# Substitutions in a minibinder against endoribonuclease YbeY

The target was endoribonuclease YbeY from Actinomycetota.

Target sequence: MLVCIDNRSGEQLPEEELEELALFVLQDQDAPENLELSLSFVTADEIRQLNFDFRGKDAATDVLSFECDDLADAELNVLKPEVFLLGDIVIAPSIARQHALDFGSTLKQELFLIETHGILHLLGYDHLVDADAEAMEAQEDRLLAAWAQYLNKKADG

Starting minibinder sequence: RRRFRNGRASVIFGFPTRDGDRHHRSIRLGKSEFTDEEIDAVFDEVEAYARRKYADLLPDDPDTPIPLALR

Computed backbone of the complex, before any changes:
């Protein structure tokens, strides 16, 4: 499994922990070993443009996710058909920071939450539970609690 | 000229559907560096691909835009 991080936000972020969290969630969900995930951190302006172009909403948001296309006919010369891309997650840390302040949380905690949410969404949780937000939220809470325990054990070791 | 971290790049594409929703997908690319000409060629290829595969979802208007973003 490979998590590709691209930080174009202009901010310093805990990129190692964010990569580890993505791998932790994917391993917990039994993702295949050839799976890749793209994780991008961008400015509010860039995510606003993406939100407009692809969701029809001219507004900044904290996260967007884009499912990988099923390329049954891999005729495109620029493709790598031997790799399964789960999708692309795009995060605006400046918007996440505002949300963390509003919620009484930290930026890091907010980033962990929205990344986990984005990965579960790409894994099809809405389709598996017919958009039962409570079941998805329960998985998020379990994963974030297990993640916190993992970080404590890593620091003690 | 664009260089992509970890040697992995994607193209995001999307379009409005005939029933008033929106459809979007991502495609993983096989290269980590692109000239401006190569980017144009990739966008042309992805657009043509999207119009072929999703013809049933696209509106009847042949000029329906298909926004593209290289990541």
């Amino acid at each position: 499994m490979l998590v590709c991080i691209d930080n174009r936000s202009g901010e310093q972020l805990p990129e190692e922990e964010l990569e580890e969290l993505a791998l932790f969630v994917l391993q917990d969900q039994d993702a295949p070993e050839n799976l890749e995930l793209s994780l991008s951190f961008v400015t509010a302006d860039e995510i606003r443009q993406l939100n407009f172009d692809f969701r029809g909403k001219d507004a900044a948001t904290d996260v967007l996710s884009f499912e990988c296309d099923d390329l049954a006919d891999a005729e495109l010369n620029v493709l790598k058909p031997e790799v399964f891309l789960l999708g692309d997650i795009v995060i605006a840390p400046s918007i996440a920071r505002q949300h963390a302040l509003d919620f009484g949380s930290t930026l890091k905690q907010e980033l962990f939450l929205i990344e986990t949410h984005g990965i579960l969404h790409l894994l099809g949780y809405d389709h598996l539970v017919d958009a039962d937000a409570e079941a998805m939220e329960a998985q998020e809470d379990r994963l974030l609690a297990a993640w916190a325990q993992y970080l404590n054990k890593k620091a003690d070791g | 000229r664009r260089r992509f971290r970890n040697g992995r790049a994607s193209v995001i594409f999307g379009f409005p559907t005939r029933d008033g929703d929106r459809h979007h997908r991502s495609i993983r690319l096989g290269k980590s560096e692109f000239t401006d000409e190569e980017i144009d060629a990739v966008f042309d290829e992805v657009e043509a691909y999207a119009r072929r595969k999703y013809a049933d979802l696209l509106p009847d208007d042949p000029d329906t835009p298909i926004p593209l973003a290289l990541r």

All structures and binding effects described here came from computational prediction, and none was measured.

## 1. Mutant R5E

The first substitution, R5E, was predicted to be neutral. In a binder loop, Arg5 had rested against target Ile5 and formed a salt bridge with target Glu15. Glutamate gave up both and sat near the like charge of target Asp6. A charge reversal that cost so little suggested that this salt bridge contributed little. The starting design remained the current lead.

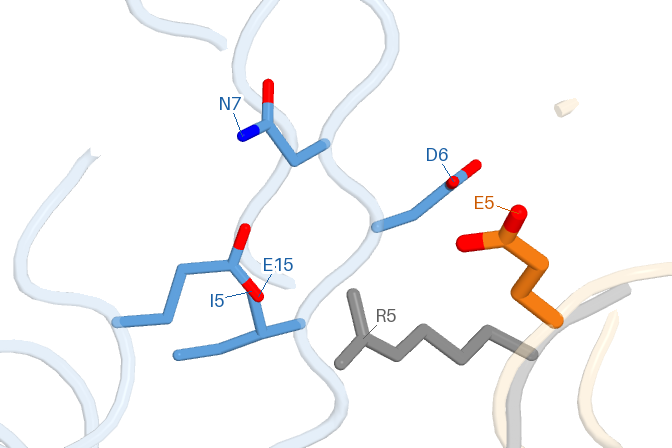
R5E, with the old side chain in gray, the new one in orange, and target Ile5, Asp6, Asn7 and Glu15 in blue. Only one of the repeated predictions is pictured each time, with dashes for its possible hydrogen bonds; the discussion ignores those that don't recur across predictions.

## 2. Mutant K53M

K53M, in the binder's helix, was computed to be unfavorable. Lys53 had made a salt bridge with target Asp69 and a hydrogen bond to the backbone of target Asp70, whereas methionine could not be placed reliably. Methionine is similar in length but lacks the charged amino group, which was probably what suited this acidic target loop. The lysine stayed.

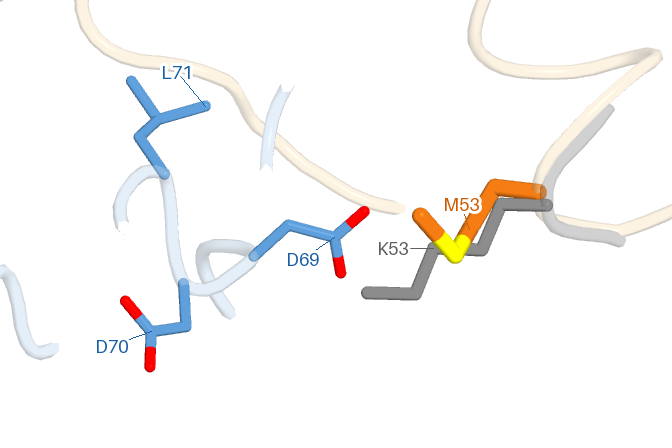
K53M beside target Asp69, Asp70 and Leu71.

## 3. Mutant R71F

At the end of the binder's third strand, R71F was predicted to be advantageous. Arg71 had touched target Val90, hydrogen-bonded to target Ser40 and paired with target Glu46, but it also lay close to the positive charge of target Arg8. Phenylalanine instead settled against the target's Arg8, Ser40, Leu50 and Val90. Elsewhere, binder Leu70 gained a backbone hydrogen bond to target Arg8, and binder Ser26 met target Phe66.

Relieving the repulsion and covering a partly hydrophobic patch apparently outweighed the lost polar bonds. This mutant became the current lead.

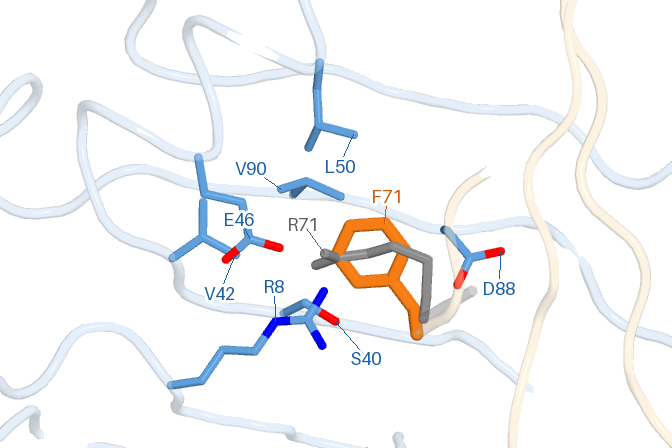
R71F among target Arg8, Ser40, Glu46, Leu50 and Val90.

## 4. Mutant R25K

R25K, on the second strand, was predicted to be tolerated, with no gain. Like the arginine before it, lysine lay against target Glu67 and Asp69 and formed a salt bridge with Glu67. Either positive side chain seemed able to do the job, and the current lead kept its arginine.

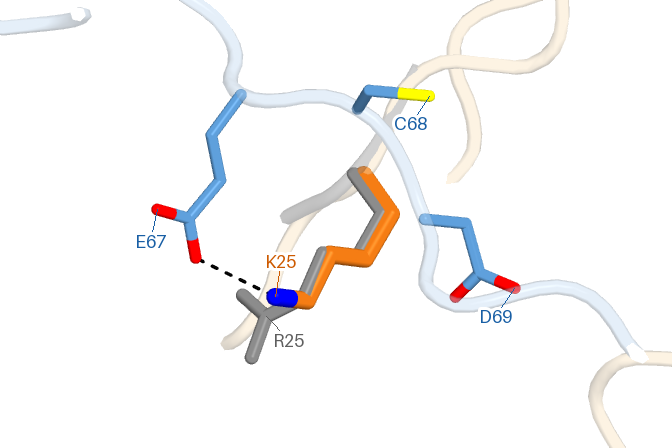
R25K alongside target Glu67, Cys68 and Asp69.

## 5. Mutant L70M

The prediction for L70M was neutral, and the substitution was not kept. Leu70, on the third strand, had bonded to target Arg8 through its backbone, while methionine only grazed that residue. Farther away, binder Ile27 and Tyr49 gained contacts with target Ala72, but Ile27 left target Leu71 and binder Lys53 lost its hydrogen bond to target Asp70. These gains and losses may have roughly cancelled.

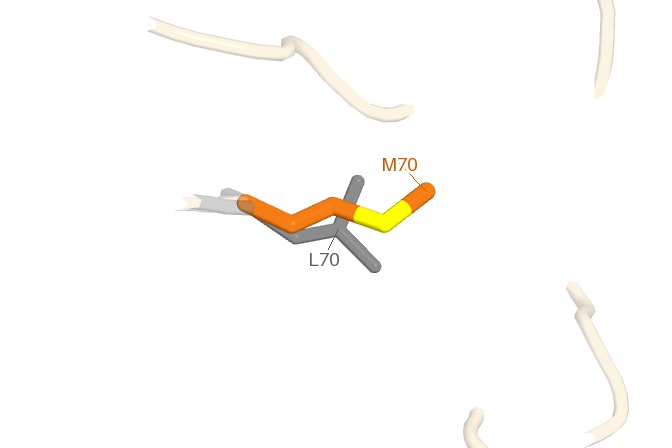
L70M, with no target residue near enough to be drawn.

## 6. Mutant G14A

G14A added just a methyl group to the first strand and was predicted to be severely damaging. Gly14 had made only glancing contact with target Phe54, and the alanine had no dependable modelled position, so the contacts did not explain the loss. Perhaps the site needed glycine's small size or its unusual backbone freedom. Glycine was retained.

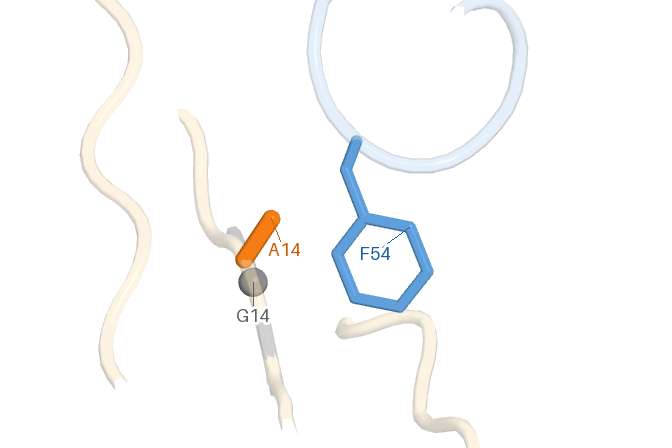
G14A near target Phe54.

## 7. Mutant R22H

On the second strand, R22H was predicted to be helpful. Arg22 had leaned against target Arg55 and Gly56, and histidine kept those neighbors while adding target Phe54. A compact, mostly uncharged ring plausibly suited a site that offered an aromatic partner beside a positive charge. The substitution joined R71F in the current lead.

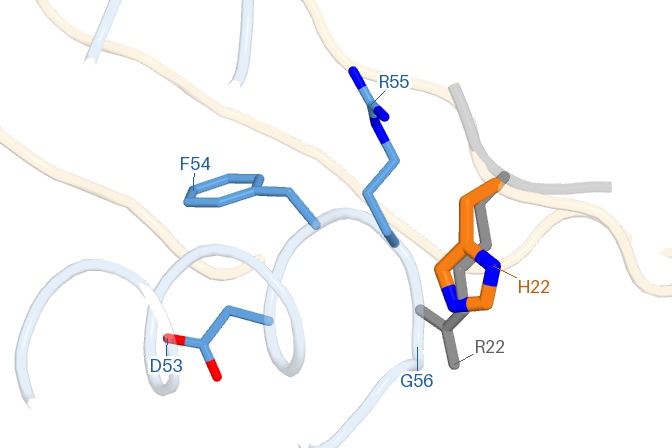
R22H with target Asp53, Phe54, Arg55 and Gly56.

## 8. Mutant I12K

I12K was computed to be unfavorable and was set aside. From the first strand, Ile12 had nestled against target Phe54 and Phe66. Lysine still touched both and added a salt bridge with target Asp88. Binder His24 also gained a hydrogen bond to the backbone of target Ser65, and binder Arg25 a salt bridge with target Asp69. However, the binder's Ser26, Tyr49 and Leu70 lost their respective contacts with the target's Phe66, Leu76 and Arg8.

A likely reading was that burying a charge beside these rings cost more than the new polar bonds repaid.

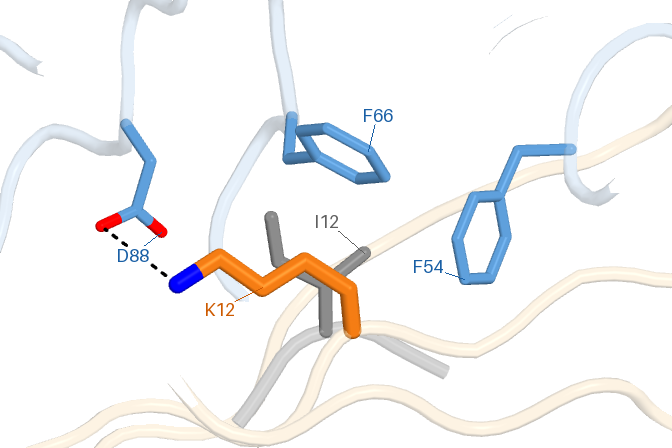
I12K beside target Phe54, Phe66 and Asp88.

## 9. Mutant P67K

P67K, on the third strand, was predicted to be beneficial. Proline had contacted target Asp53 and Phe54, and lysine preserved those contacts while forming a salt bridge with Asp53. Elsewhere, binder Arg8 lost its salt bridge with target Glu36. The benefit could have come from the complementary charge or from freeing the strand of proline's rigid backbone. Lys67 was carried forward.

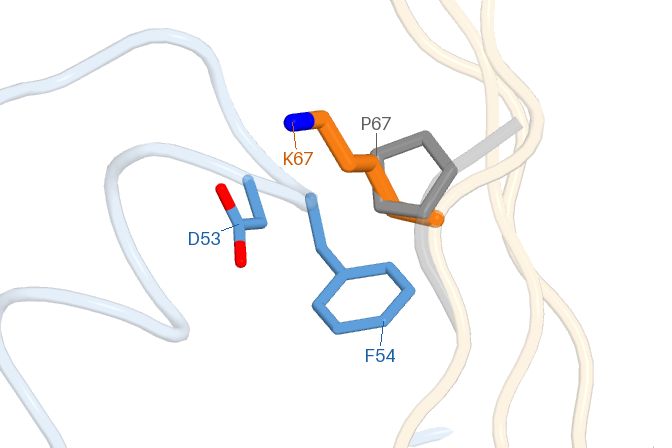
P67K next to target Asp53 and Phe54.

## 10. Mutant L68F

One position along, L68F was computed to be favorable, and it entered the current lead. Leucine and phenylalanine alike only brushed target Phe54, so the local contacts offered no explanation. The differences lay elsewhere: binder Arg5 gained a hydrogen bond to the backbone of target Ile5, and binder Arg8 closed in on target Glu36 and recovered its salt bridge. The ring may have acted indirectly, by adjusting how the binder's sheet sat.

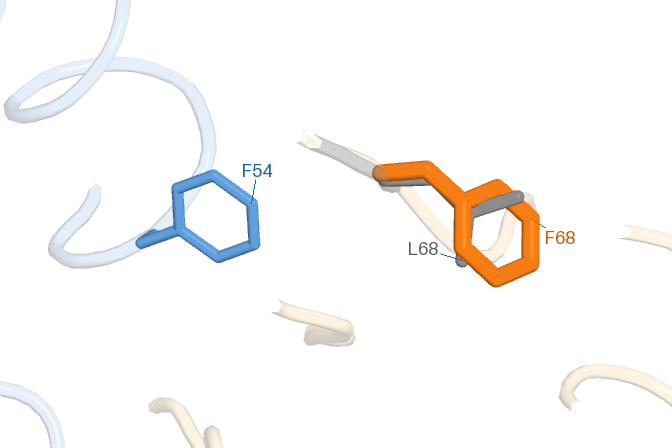
L68F near target Phe54.

## 11. Mutant F13Y, R25Y, R28K

Together, F13Y, R25Y and R28K were predicted to be harmful. On the first strand, Tyr13 kept phenylalanine's contact with target Asp69 and added a hydrogen bond to it. On the second, Tyr25 stayed against target Glu67 and Asp69 but lacked arginine's salt bridge with Glu67. Lys28 preserved the salt bridge with target Glu36 and the contact with target Leu85, and it also met target Lys80, bonding backbone to backbone.

Elsewhere, binder Arg5 lost its salt bridge with target Glu15, binder Arg8 fitted less closely against target Glu36, and binder Tyr49 left target Leu71. Removing the charge at position 25 was a plausible cause, since lysine had been tolerated there, but no substitution was isolated. None was kept.

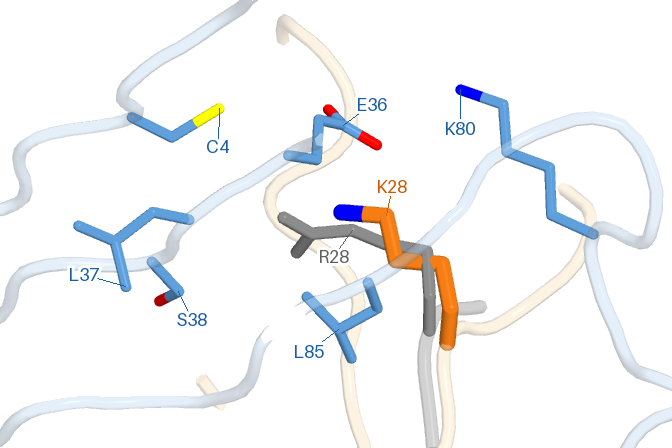
R28K with target Glu36, Lys80 and Leu85 among its neighbors.

## 12. Mutant F71R

F71R restored the original last residue and was predicted to be strongly deleterious. Arginine recovered its bonds to target Ser40 and Glu46 and still touched target Val90, but it lost target Leu50 and again placed a positive charge near target Arg8. Binder Leu70 lost its backbone bond to that same arginine, and binder Ile12 drew away from target Asp88. The result reinforced the inference that this patch preferred an uncharged ring, and Phe71 stayed.

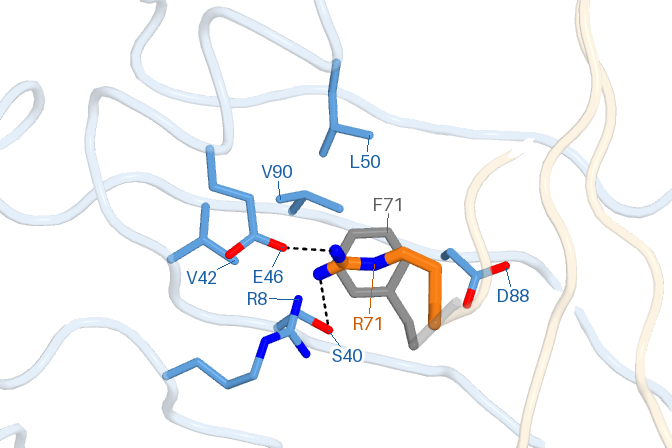
F71R among target Arg8, Ser40, Glu46, Leu50 and Val90.

## 13. Mutant K67P

The reversion K67P was computed to be unfavorable. Both residues touched target Asp53 and Phe54, and by now the lysine showed no salt bridge. With proline, binder Lys53 gained a salt bridge with target Asp70, but binder Arg5 lost its hydrogen bond to target Ile5, and binder Phe13 and Leu29 parted from target Asp69 and Val78, respectively.

Lysine's advantage therefore seemed to go beyond charge pairing, perhaps because proline fits poorly in a strand. The current lead kept Lys67.

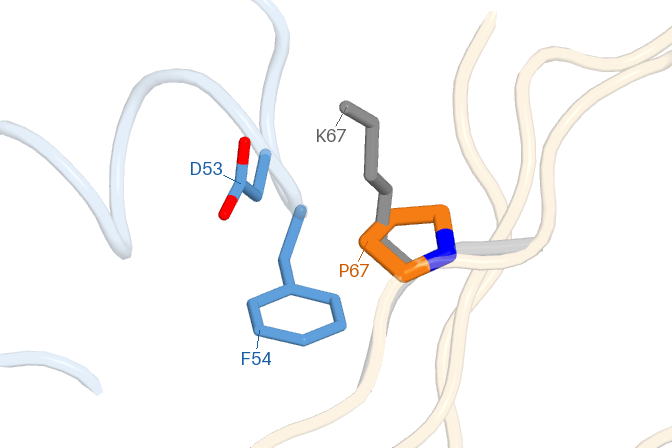
K67P next to target Asp53 and Phe54.

## 14. Mutant H23F, H24S, G30R

The combination of H23F, H24S and G30R was predicted to be advantageous. Position 23, on the second strand, had no lasting contact with the target before or after. Next door, His24 had lain against target Phe54 and Phe66, and serine traded those contacts for a hydrogen bond to target Arg55. In the following loop, Arg30 kept glycine's backbone pairing with target Val78 and added a hydrogen bond to the backbone of target Asn77.

Binder Arg28 also gained a backbone pairing with target Lys80, and binder Glu45 reached target Val78, while binder Ser26 left target Phe66. Closer engagement of the target loop from Asn77 to Lys80 may have helped, although the credit could not be divided. All three substitutions entered the current lead.

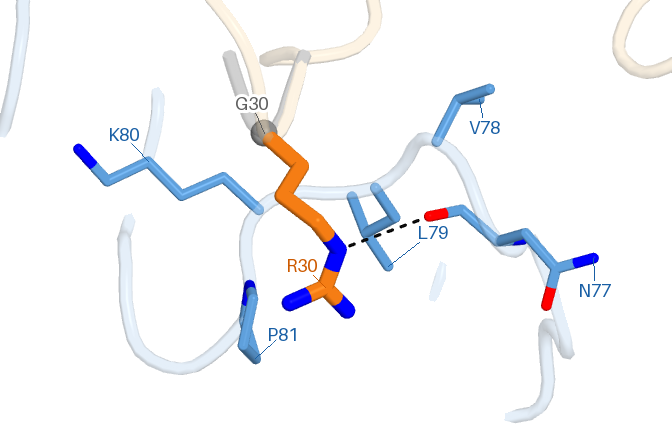
G30R beside target Asn77, Val78, Leu79, Lys80 and Pro81.

## 15. Mutant I12Y

Back on the first strand, I12Y was predicted to be highly damaging. Isoleucine had contacted target Phe54, Phe66 and Asp88. Tyrosine kept these, hydrogen-bonded to Asp88 and extended to target Leu50 and Val90, while binder Ser24 and Phe71 picked up target Phe54 and Val42, respectively. Yet binder Arg8 came away from target Leu2 and Cys4, and binder Phe13 from target Asp69.

The bulky ring may have wedged the sheet out of position, so that a richer local fit came at the expense of the wider interface. The mutant was dropped.

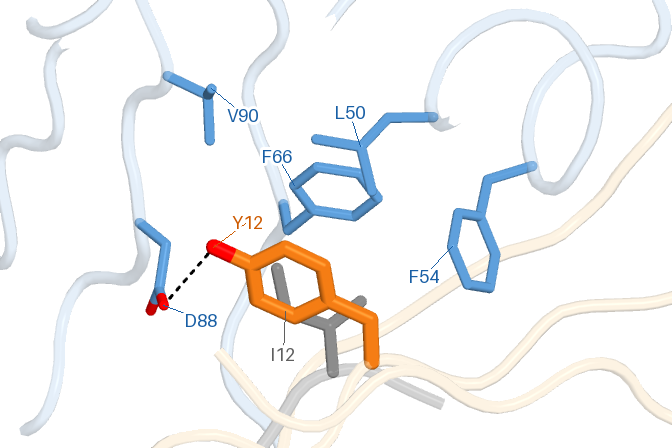
I12Y among target Leu50, Phe54, Phe66, Asp88 and Val90.

## 16. Mutant I12K

I12K, now made in the updated current lead, was predicted to be deleterious. Lysine retained isoleucine's neighbors, target Phe54, Phe66 and Asp88, and again formed a salt bridge with the aspartate. Binder Asn6 gained a hydrogen bond to the backbone of target Ile5, but binder Arg5 lost its contact with that residue. Binder Ser10 and Arg28 also lost their hydrogen bonds to target Asp88 and Lys80, respectively.

Taken with the tyrosine result, this suggested that position 12 suited a compact, nonpolar side chain. Isoleucine stayed.

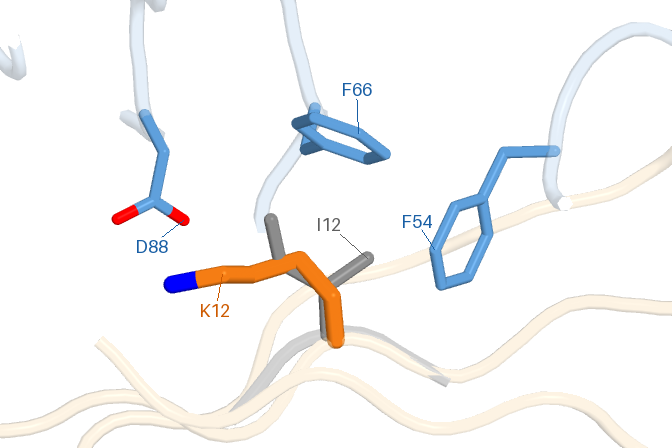
I12K with target Phe54, Phe66 and Asp88.

## 17. Mutant S24F, R28H, Y49L

S24F, R28H and Y49L were jointly computed to be very unfavorable. Phe24 replaced serine's hydrogen bond to target Arg55 with close contacts to the target's Phe54, Arg55 and Phe66. His28 still touched target Leu85 but lost arginine's salt bridge with target Glu36 and its interactions with target Lys80. In the helix, Leu49 kept target Leu71 and Leu76 but gave up tyrosine's contacts with target Ala74 and Asp69, including the hydrogen bond to the latter.

Binder Phe13 and Ser26 gained target Leu71 and Phe66, respectively, while binder Arg8 left target Leu2 and Cys4, and binder Ile12 left target Asp88. Depriving acidic target residues of their partners was a reasonable explanation, though the individual effects could not be separated. The current lead was unchanged.

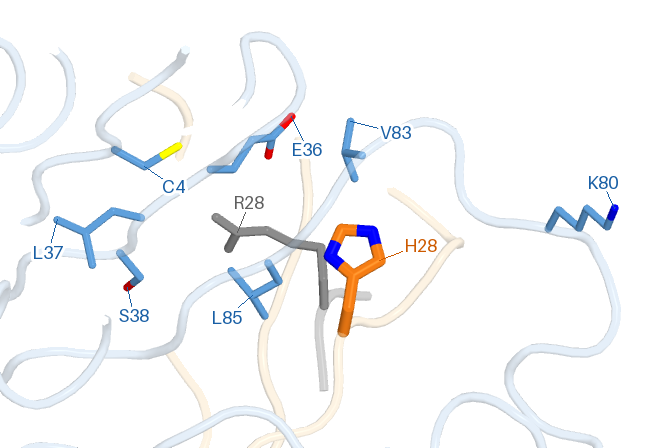
R28H with target Glu36, Lys80, Val83 and Leu85 among its neighbors.

## The final design and what the target wanted

The best design overall was mutant 14, which carried R22H, H23F, H24S, G30R, P67K, L68F and R71F. It was predicted to be a large improvement on the start, and its interface was modelled with confidence.

Final sequence: RRRFRNGRASVIFGFPTRDGDHFSRSIRLRKSEFTDEEIDAVFDEVEAYARRKYADLLPDDPDTPIKFALF

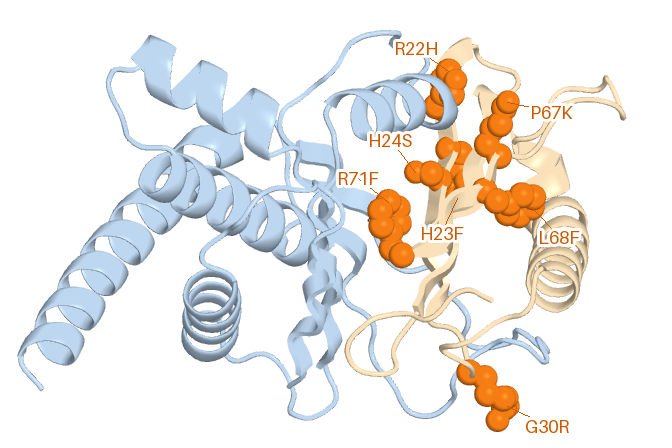
The whole final complex, with the target in pale blue, the binder in pale orange and the side chains that differ from the start as orange spheres.

So what did this target want? The predictions favored well-sized hydrophobic side chains on the binder's sheet: phenylalanine at position 71, against target Leu50 and Val90, and isoleucine at 12, against target Phe54 and Phe66. They preferred rings to arginine where the binder faced a target arginine, at both 22 and 71. They also favored glycine at 14, lysine over proline at 67 and phenylalanine at 68, possibly for reasons of binder shape.

Along the target's acidic stretch from Glu67 to Asp70, the predictions favored lysine at binder position 53 and accepted either arginine or lysine at 25. Binder Arg28 and Tyr49 supplied partners for target Glu36 and Asp69, but support for them, as for Phe23, Ser24 and Arg30, came only from combined substitutions.

The predictions argued against charge or a bulky ring at binder position 12, even a methyl group at 14, loss of the charge at 53, proline at 67 and arginine at 71. At this target's hydrophobic patches, they favored a nonpolar side chain that fitted over one that offered an extra salt bridge or hydrogen bond.